Biochemist: This face of a bacterial response regulator mixes exposed hydrophobic side chains with acidic and basic ones. How does a helical minibinder cover the greasy parts without stranding a charge?

The target: MANLLVIDDEESIRFSFSKFLTAEGHKVLTAKDYREALTRMDEAEFELILADIFLGDGWGIDILREVMRRNLKTRVIIMTAYPSAETLQDSFRMHAVDYLVKPLKQDGLIHSVNKALQI

The starting binder: QEELTEEEEEREQEELMELIELMRELMSLFRELREQAGDDEEEAEEIEELREELLEGVEEFVVALKRGNAAGRLRFVRRFARRLRRLVAR

The two are predicted to dock like this:
């Protein structure tokens, strides 16, 4: 059991990912944008964050930067419907543990999360 | 800047997807290597140097991809992955 944060501006993604990961026994919170994600991070600690790269009011890469700035042990998976070499490079540079291309199937999501949690 | 044909777009997309899979593996390998190093600061510095070397090669991939010829840079990333797999296996 781990504490997870799912950050995505699409309600359907937040709902389905929360459902899938809760069914795996995790405690899952969601955030619809960058500002709400920061509020969640101020209020709780997470073992893993899944962050969409485009958040409207900010970037998922900025979540990686915040984890580094706060010196947190939290791992971050970046997700995107619009993969590019540039965002891949940025995700790697900022120490993302995985980079997932949407759409994701349930088994692909769970596999990546298990790998990031080393379970 | 030359307009890409449908064939060139498909090749570019295939190369990007291969890069993504290689980089996903490298993310995992670097993390494992860093964990193996523990408190050894000399080894941690060596690992950081390896990361910087890879990032420089990936930057060159971005440039090569825009010109429709990233195959040579993709071979660099493949070799880098083999190198790290061997280091982790030690």
């Amino acid at each position: 059991m781990a504490n997870l944060l799912v950050i995505d501006d699409e309600e359907s993604i937040r709902f389905s990912f929360s459902k899938f990961l809760t069914a795996e026994g995790h405690k899952v919170l969601t955030a619809k944008d960058y500002r709400e994600a920061l509020t969640r991070m101020d209020e709780a600690e997470f073992e893993l964050i899944l962050a969409d790269i485009f958040l409207g009011d900010g970037w998922g890469i900025d979540i990686l930067r915040e984890v580094m700035r706060r010196n947190l042990k939290t791992r971050v998976i970046i997700m995107t419907a619009y993969p590019s070499a540039e965002t891949l490079q940025d995700s790697f540079r900022m120490h993302a543990v995985d980079y997932l291309v949407k759409p994701l199937k349930q088994d692909g999501l769970i596999h990546s999360v298990n790998k990031a949690l080393q379970i | 800047q030359e307009e890409l044909t449908e064939e060139e777009e498909e090749r570019e997309q295939e190369e990007l997807m291969e890069l993504i899979e290689l980089m996903r593996e490298l993310m995992s390998l670097f993390r494992e290597l860093r964990e193996q190093a523990g408190d050894d600061e000399e080894e941690a510095e060596e690992i950081e140097e390896l990361r910087e070397e890879l990032l420089e090669g990936v930057e060159e991939f971005v440039v090569a991809l825009k010109r429709g010829n990233a195959a040579g840079r993709l071979r660099f990333v493949r070799r880098f992955a083999r190198r790290l797999r061997r280091l982790v296996a030690r």

Structural biologist: It lays two helices across the site. All structures and outcomes here come from computation, not from experiment. Swaps are always in the binder, and every residue we mention from Arg75 upward is the target's.

Biochemist: What about Met23Phe + Arg24Tyr + Glu59Leu?

Structural biologist: It ranks far worse than the start. Phe23 touches more of the target, but Tyr24 gives up arginine's salt bridge to Asp98, and Leu59 loses a hydrogen bond to Gln89. Extra bulk apparently cannot replace those polar links.

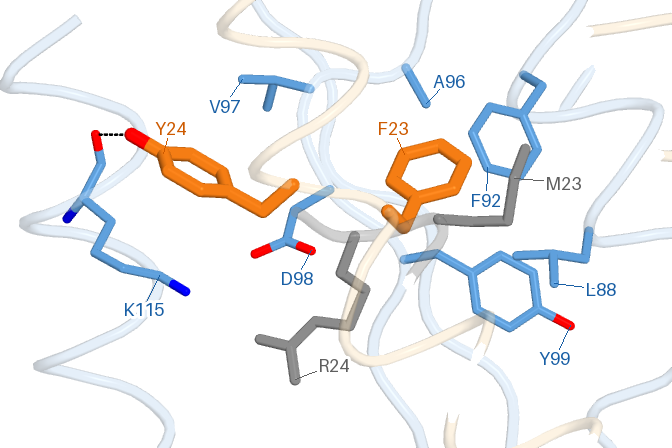
Met23Phe and Arg24Tyr near Phe92, Asp98 and Tyr99, with old side chains gray, new ones orange and target residues blue. Here and below, any dashes link polar atoms that lie close in one sampled model; the text follows the consensus of the predictions, so the two can differ.

Biochemist: And Phe30Leu + Arg31Leu?

Structural biologist: The ranking holds level. Leu30 still meets Phe92, while Leu31 replaces a positive charge beside the target's Arg75 with nonpolar contact there and at Val97. That looks helpful, yet the pair gains nothing.

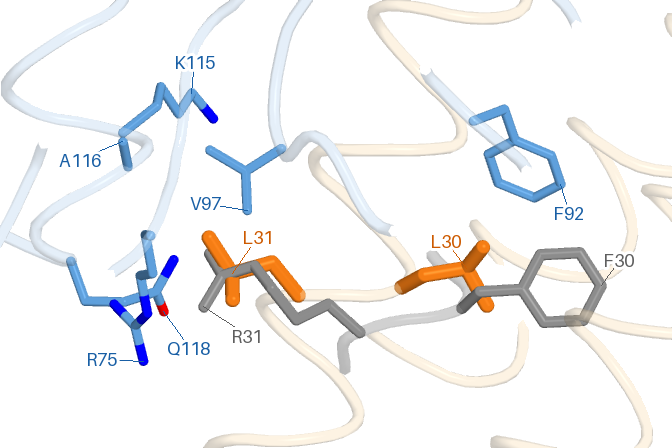
Phe30Leu and Arg31Leu near Arg75, Phe92 and Val97.

Biochemist: Leu16Tyr + Arg51Tyr?

Structural biologist: Predicted binding is far worse. Tyr16 adds hydrogen bonds to the backbone around Ser84, but Tyr51 drops arginine's bond to His95, and the binder's Lys66 parts from Glu86. The rings may fit this surface poorly.

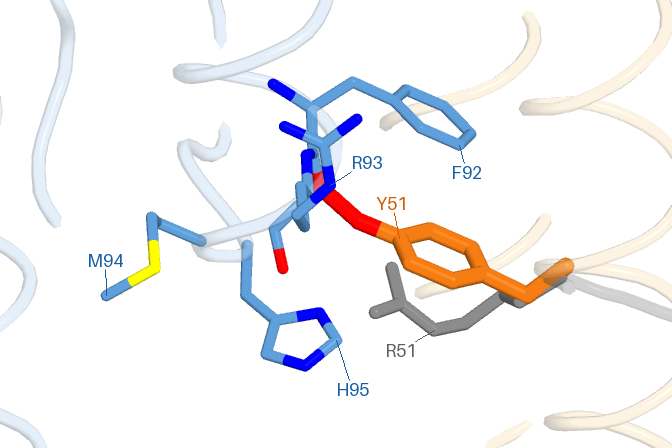
Arg51Tyr beside Phe92, Arg93 and His95.

Biochemist: How does Ile20Val + Met23Leu fare?

Structural biologist: It makes no real difference. Both still touch Leu88, with Val20 against Tyr99 and Leu23 against Phe92, so this patch seems to accept similar aliphatic shapes.

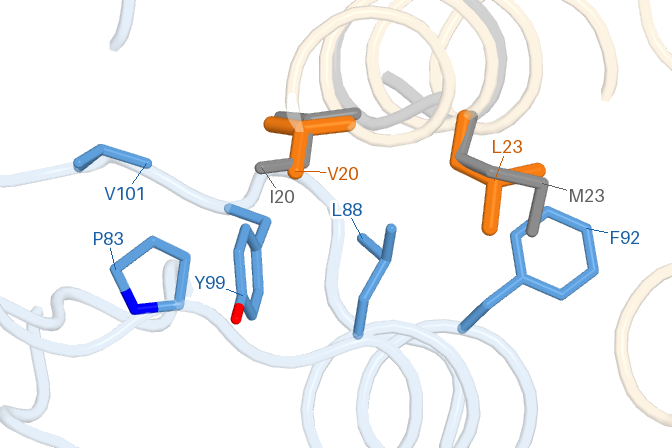
Ile20Val and Met23Leu near Leu88, Phe92 and Tyr99.

Biochemist: Leu16Ser + Arg51Thr?

Structural biologist: That ranks worse. Ser16 lets go of Ser84 and Ala85, and Thr51 keeps contact with Phe92 but none of arginine's hydrogen bonds. Both are probably too short.

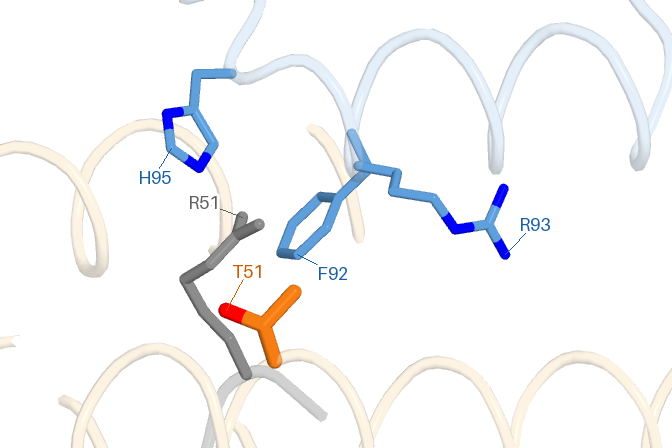
Arg51Thr near Phe92, Arg93 and His95.

Biochemist: What happens with Leu55Tyr + Val58Thr?

Structural biologist: It ranks much the same. Tyr55 covers Phe92 and Arg93 as leucine does, and the backbone hydrogen bond to Gln89 moves from position 55 to 58, plausibly an even trade.

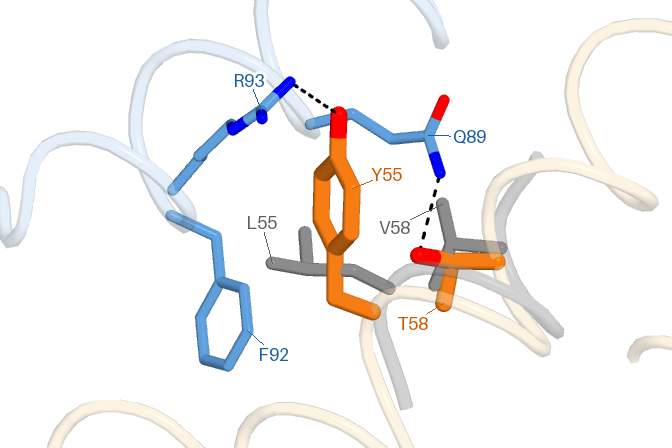
Leu55Tyr and Val58Thr beside Gln89, Phe92 and Arg93.

Biochemist: Arg24Met + Leu54Ile + Lys66Tyr?

Structural biologist: This variant is predicted to bind far worse. Ile54 stays on Phe92, but the salt bridges from Arg24 to Asp98 and from Lys66 to Glu86 both vanish. Methionine still reaches Tyr99, yet has no charge to offer.

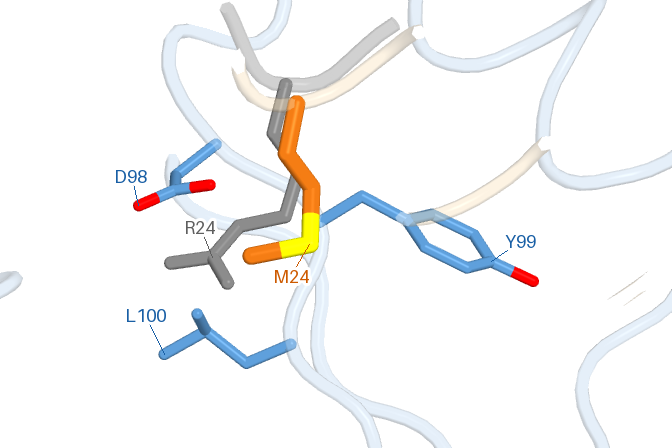
Arg24Met beside Asp98 and Tyr99.

Biochemist: Leu16Ala + Leu55Ala?

Structural biologist: It ranks far worse. Ala16 cannot reach Ser84 or Ala85, and Ala55 keeps Phe92 but loses Arg93. Trimming both leucines likely leaves surface uncovered, and the Lys66 salt bridge goes too.

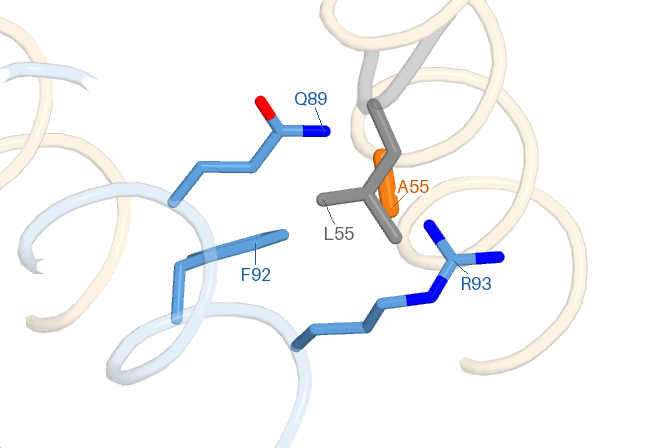
Leu55Ala near Gln89, Phe92 and Arg93.

Biochemist: And Leu54Thr + Glu59Arg?

Structural biologist: Predicted binding is worse. Thr54 still touches Phe92, with less nonpolar surface. Arg59 abandons the hydrogen bond to Gln89 and sits near the target's Arg93, where repulsion is likely.

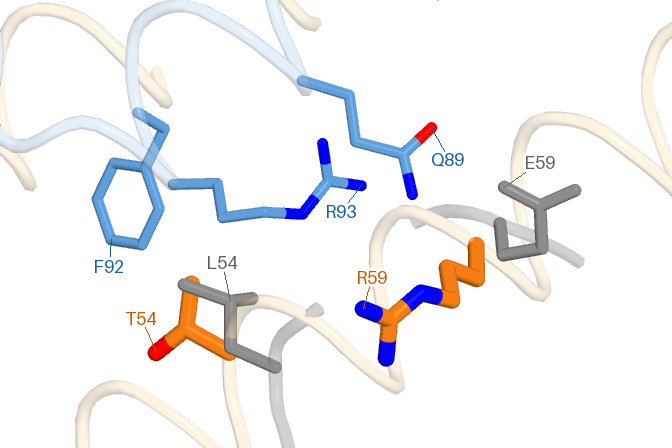
Leu54Thr and Glu59Arg near Gln89, Phe92 and Arg93.

Biochemist: Leu19Thr + Lys66Gln?

Structural biologist: The ranking hardly moves. Thr19 only grazes Leu88, and Gln66 loses the salt bridge to Glu86. That bridge therefore looks dispensable, which points to Arg24 in the earlier loss of both bridges.

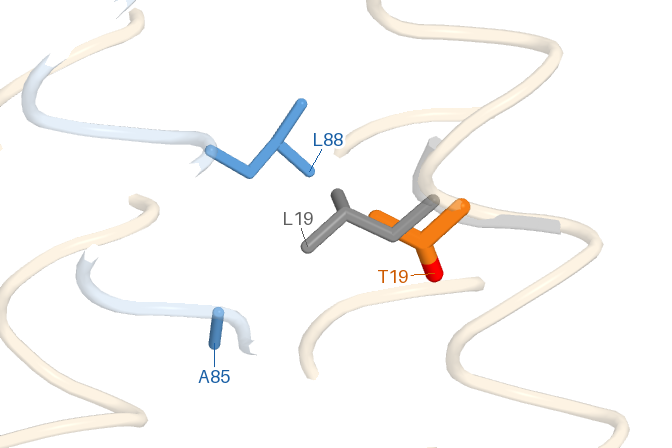
Leu19Thr near Ala85 and Leu88.

Biochemist: What of Leu16Asn + Met27Lys + Glu59Leu?

Structural biologist: It ranks far worse, and the complex cannot be placed reliably, so the new contacts are unknown. Met27 normally nestles among Ser91, Phe92 and Val97, where burying a charge could be costly, but any of the swaps may contribute.

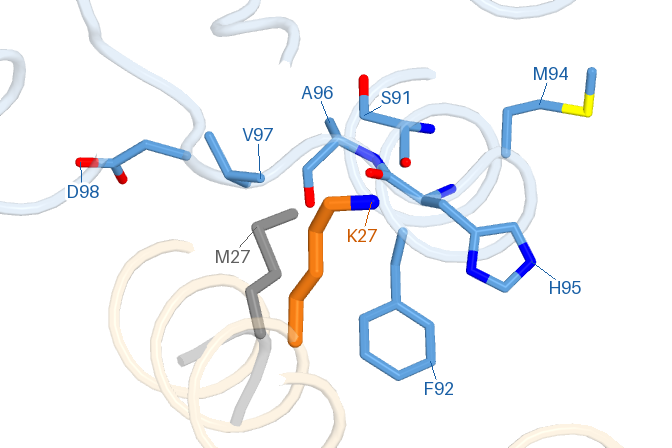
Met27Lys near Ser91, Phe92 and Val97, with the variant laid onto the earlier design's pose.

Biochemist: Arg31Leu + Glu60Asn?

Structural biologist: This ranks better and becomes the running best. Leu31 lies against Arg75, Val97 and Ile119, plausibly relieving repulsion while covering hydrophobic surface. Position 60 has no lasting target contact either way. Since Arg31Leu gives no gain alongside Phe30Leu, its partner swap seems to matter.

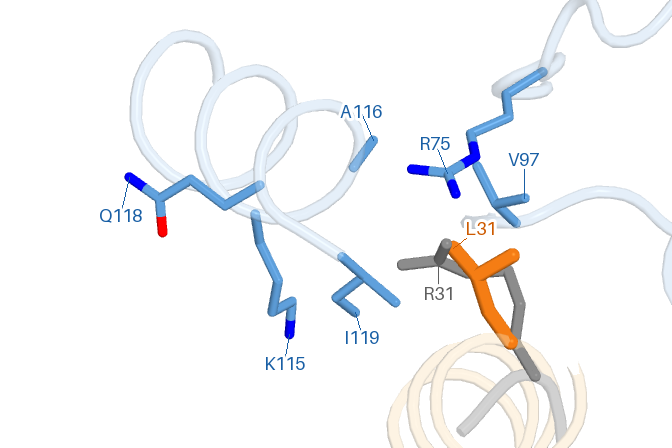
Arg31Leu among Arg75, Val97 and Ile119.

Biochemist: On that background, Arg24Leu + Glu35Gln?

Structural biologist: It is predicted to bind far worse than the running best. Leu24 retains Tyr99 but not the bridge to Asp98, and Gln35 forfeits the one to Arg75. Two target charges lose their partners together.

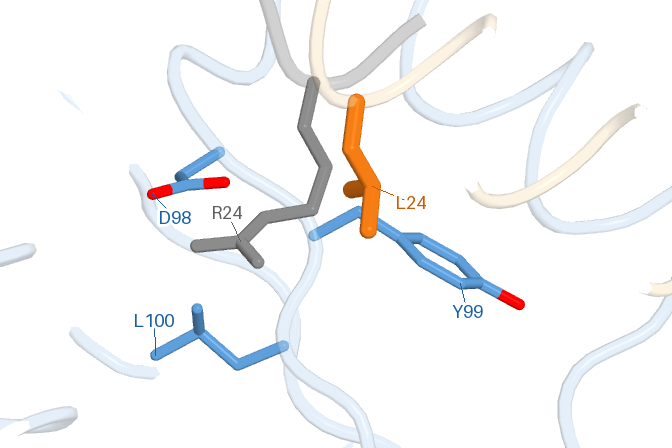
Arg24Leu beside Asp98 and Tyr99.

Biochemist: Met23Val + Glu59Lys?

Structural biologist: That ranks worse. Val23 keeps Leu88 and Phe92, and position 59 merely brushes Gln89 before and after, so their contacts explain little. A positive charge may be unwelcome near Arg93.

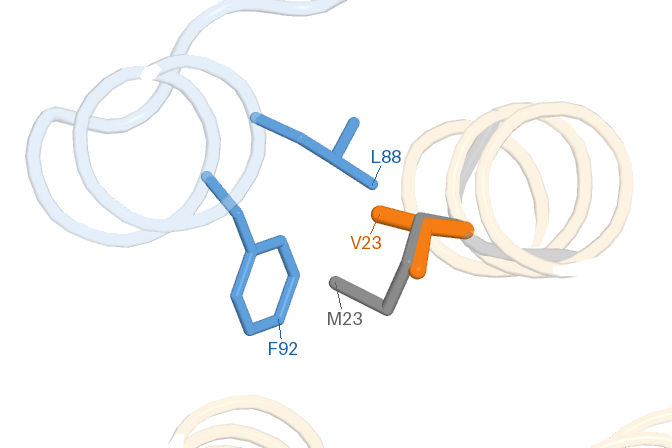
Met23Val beside Leu88 and Phe92.

Biochemist: How about Leu19Met + Ser28Phe + Val58Leu?

Structural biologist: Predicted binding is better, and all three carry into the running best. Where serine hardly reaches the target, Phe28 rests against Asp98, Lys115, Ala116 and Ile119. Leu58 adds Phe92 to its contact with Gln89, and Met19 stays on Leu88. Wider coverage probably helps, though no swap is isolated.

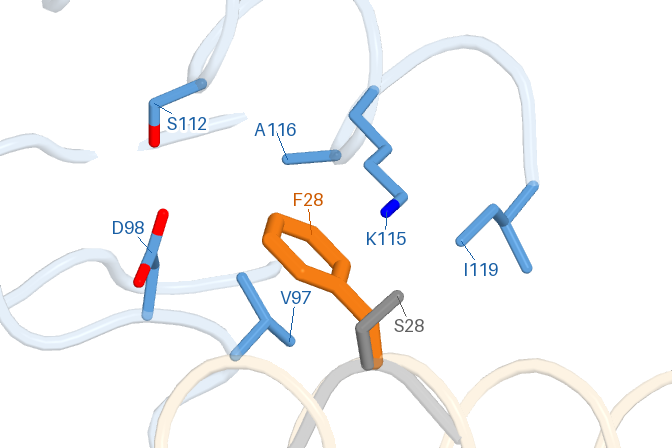
Ser28Phe near Asp98, Lys115, Ala116 and Ile119.

Biochemist: Met23Thr + Arg34Lys + Lys66Arg?

Structural biologist: It ranks level with the running best. Thr23 loses Phe92 but keeps Leu88, position 34 scarcely engages the target either way, and Arg66 preserves the bridge to Glu86. Position 23 evidently can be small.

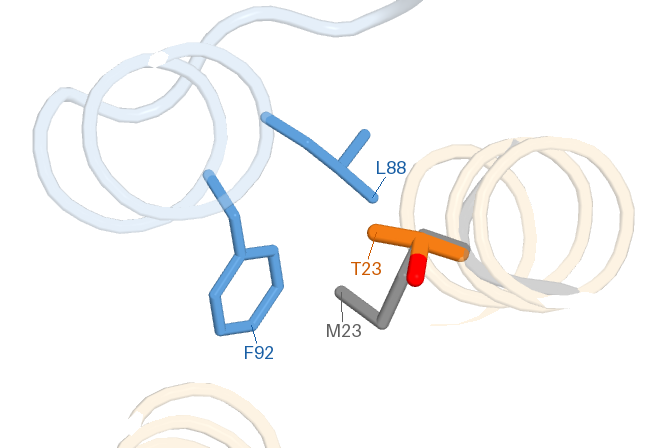
Met23Thr near Leu88 and Phe92.

Biochemist: Glu42Ile + Arg51His?

Structural biologist: Predicted binding is about unchanged. Position 42 stays clear of the target. His51 makes fewer hydrogen bonds than arginine, but keeps the one to the Phe92 backbone and lies against Arg93 and His95, which seems enough.

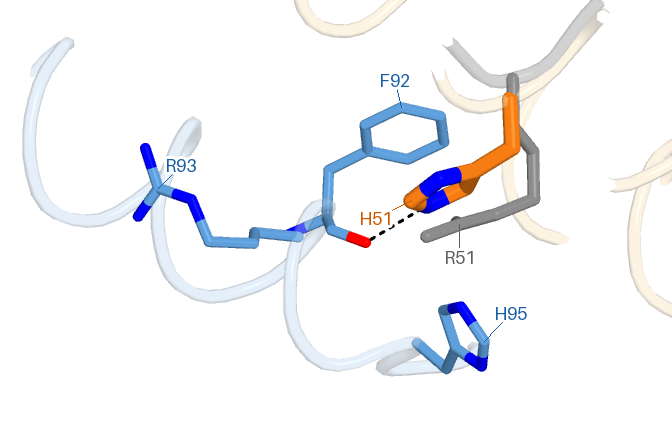
Arg51His beside Phe92, Arg93 and His95.

Biochemist: Met23Val + Arg24Leu + Val62Asp?

Structural biologist: This ranks far worse. Val23 keeps its neighbors, but Leu24 again leaves Asp98 unpaired. Asp62 holds only Ala85, losing Gln89 and Glu86, whose negative charge may repel it.

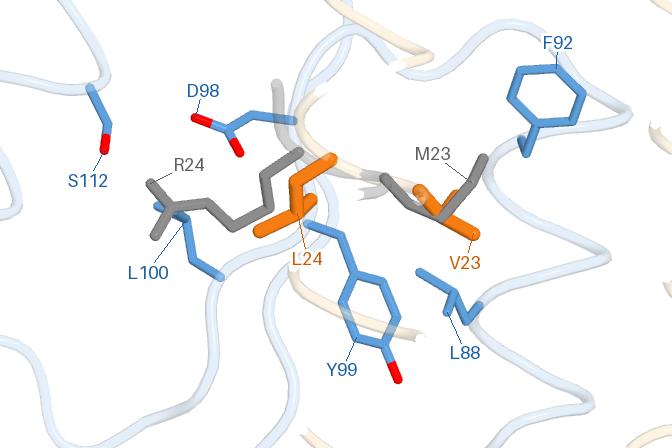
Met23Val and Arg24Leu near Leu88, Phe92, Asp98 and Tyr99.

Biochemist: Leu16Ser + Glu59Ser?

Structural biologist: It ranks worse. Neither serine holds on to the target. Glu59 only skims Gln89 in the running best, so losing leucine's cover of Ser84 and Ala85 is the more visible cost.

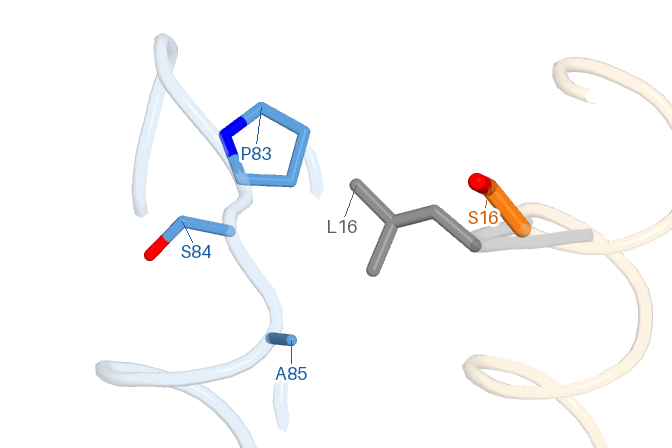
Leu16Ser near Pro83, Ser84 and Ala85.

Biochemist: Which design comes out best overall?

Structural biologist: The one carrying Leu19Met + Ser28Phe + Arg31Leu + Val58Leu + Glu60Asn. It ranks far better than the start, and its interface is predicted with confidence.

Its sequence: QEELTEEEEEREQEELMEMIELMRELMFLFLELREQAGDDEEEAEEIEELREELLEGLENFVVALKRGNAAGRLRFVRRFARRLRRLVAR

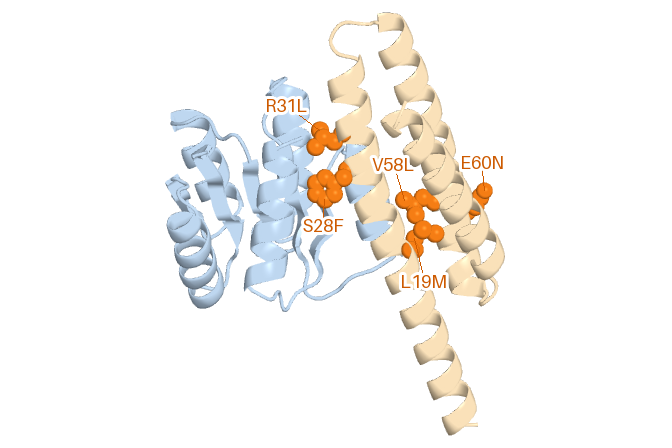
The final complex, with the target pale blue, the binder pale orange and side chains that differ from the start as orange spheres.

Biochemist: So what does this target want from a binder?

Structural biologist: The predictions favor a broad hydrophobic face flanked by matched charges. The target's Leu88, Phe92 and Tyr99 are covered by binder positions 19, 20, 23, 27, 30, 54, 55 and 58, several of which tolerate substitution. Phe28 and Leu31 extend that cover toward Ile119. Position 51 suits arginine or histidine, which hydrogen-bond to the Phe92 backbone.

They also favor keeping Arg24 opposite Asp98, Leu16 against Ser84 and Ala85, and Glu59 near Gln89 and Arg93. Every variant altering one of these ranks worse, though always with other swaps present. Glu35 opposite Arg75 looks worth retaining, while the Lys66 bridge seems optional. Avoid shrinking Leu16, burying a charge at 27, placing a base at 59 near Arg93, or putting an acid at 62 beside Glu86.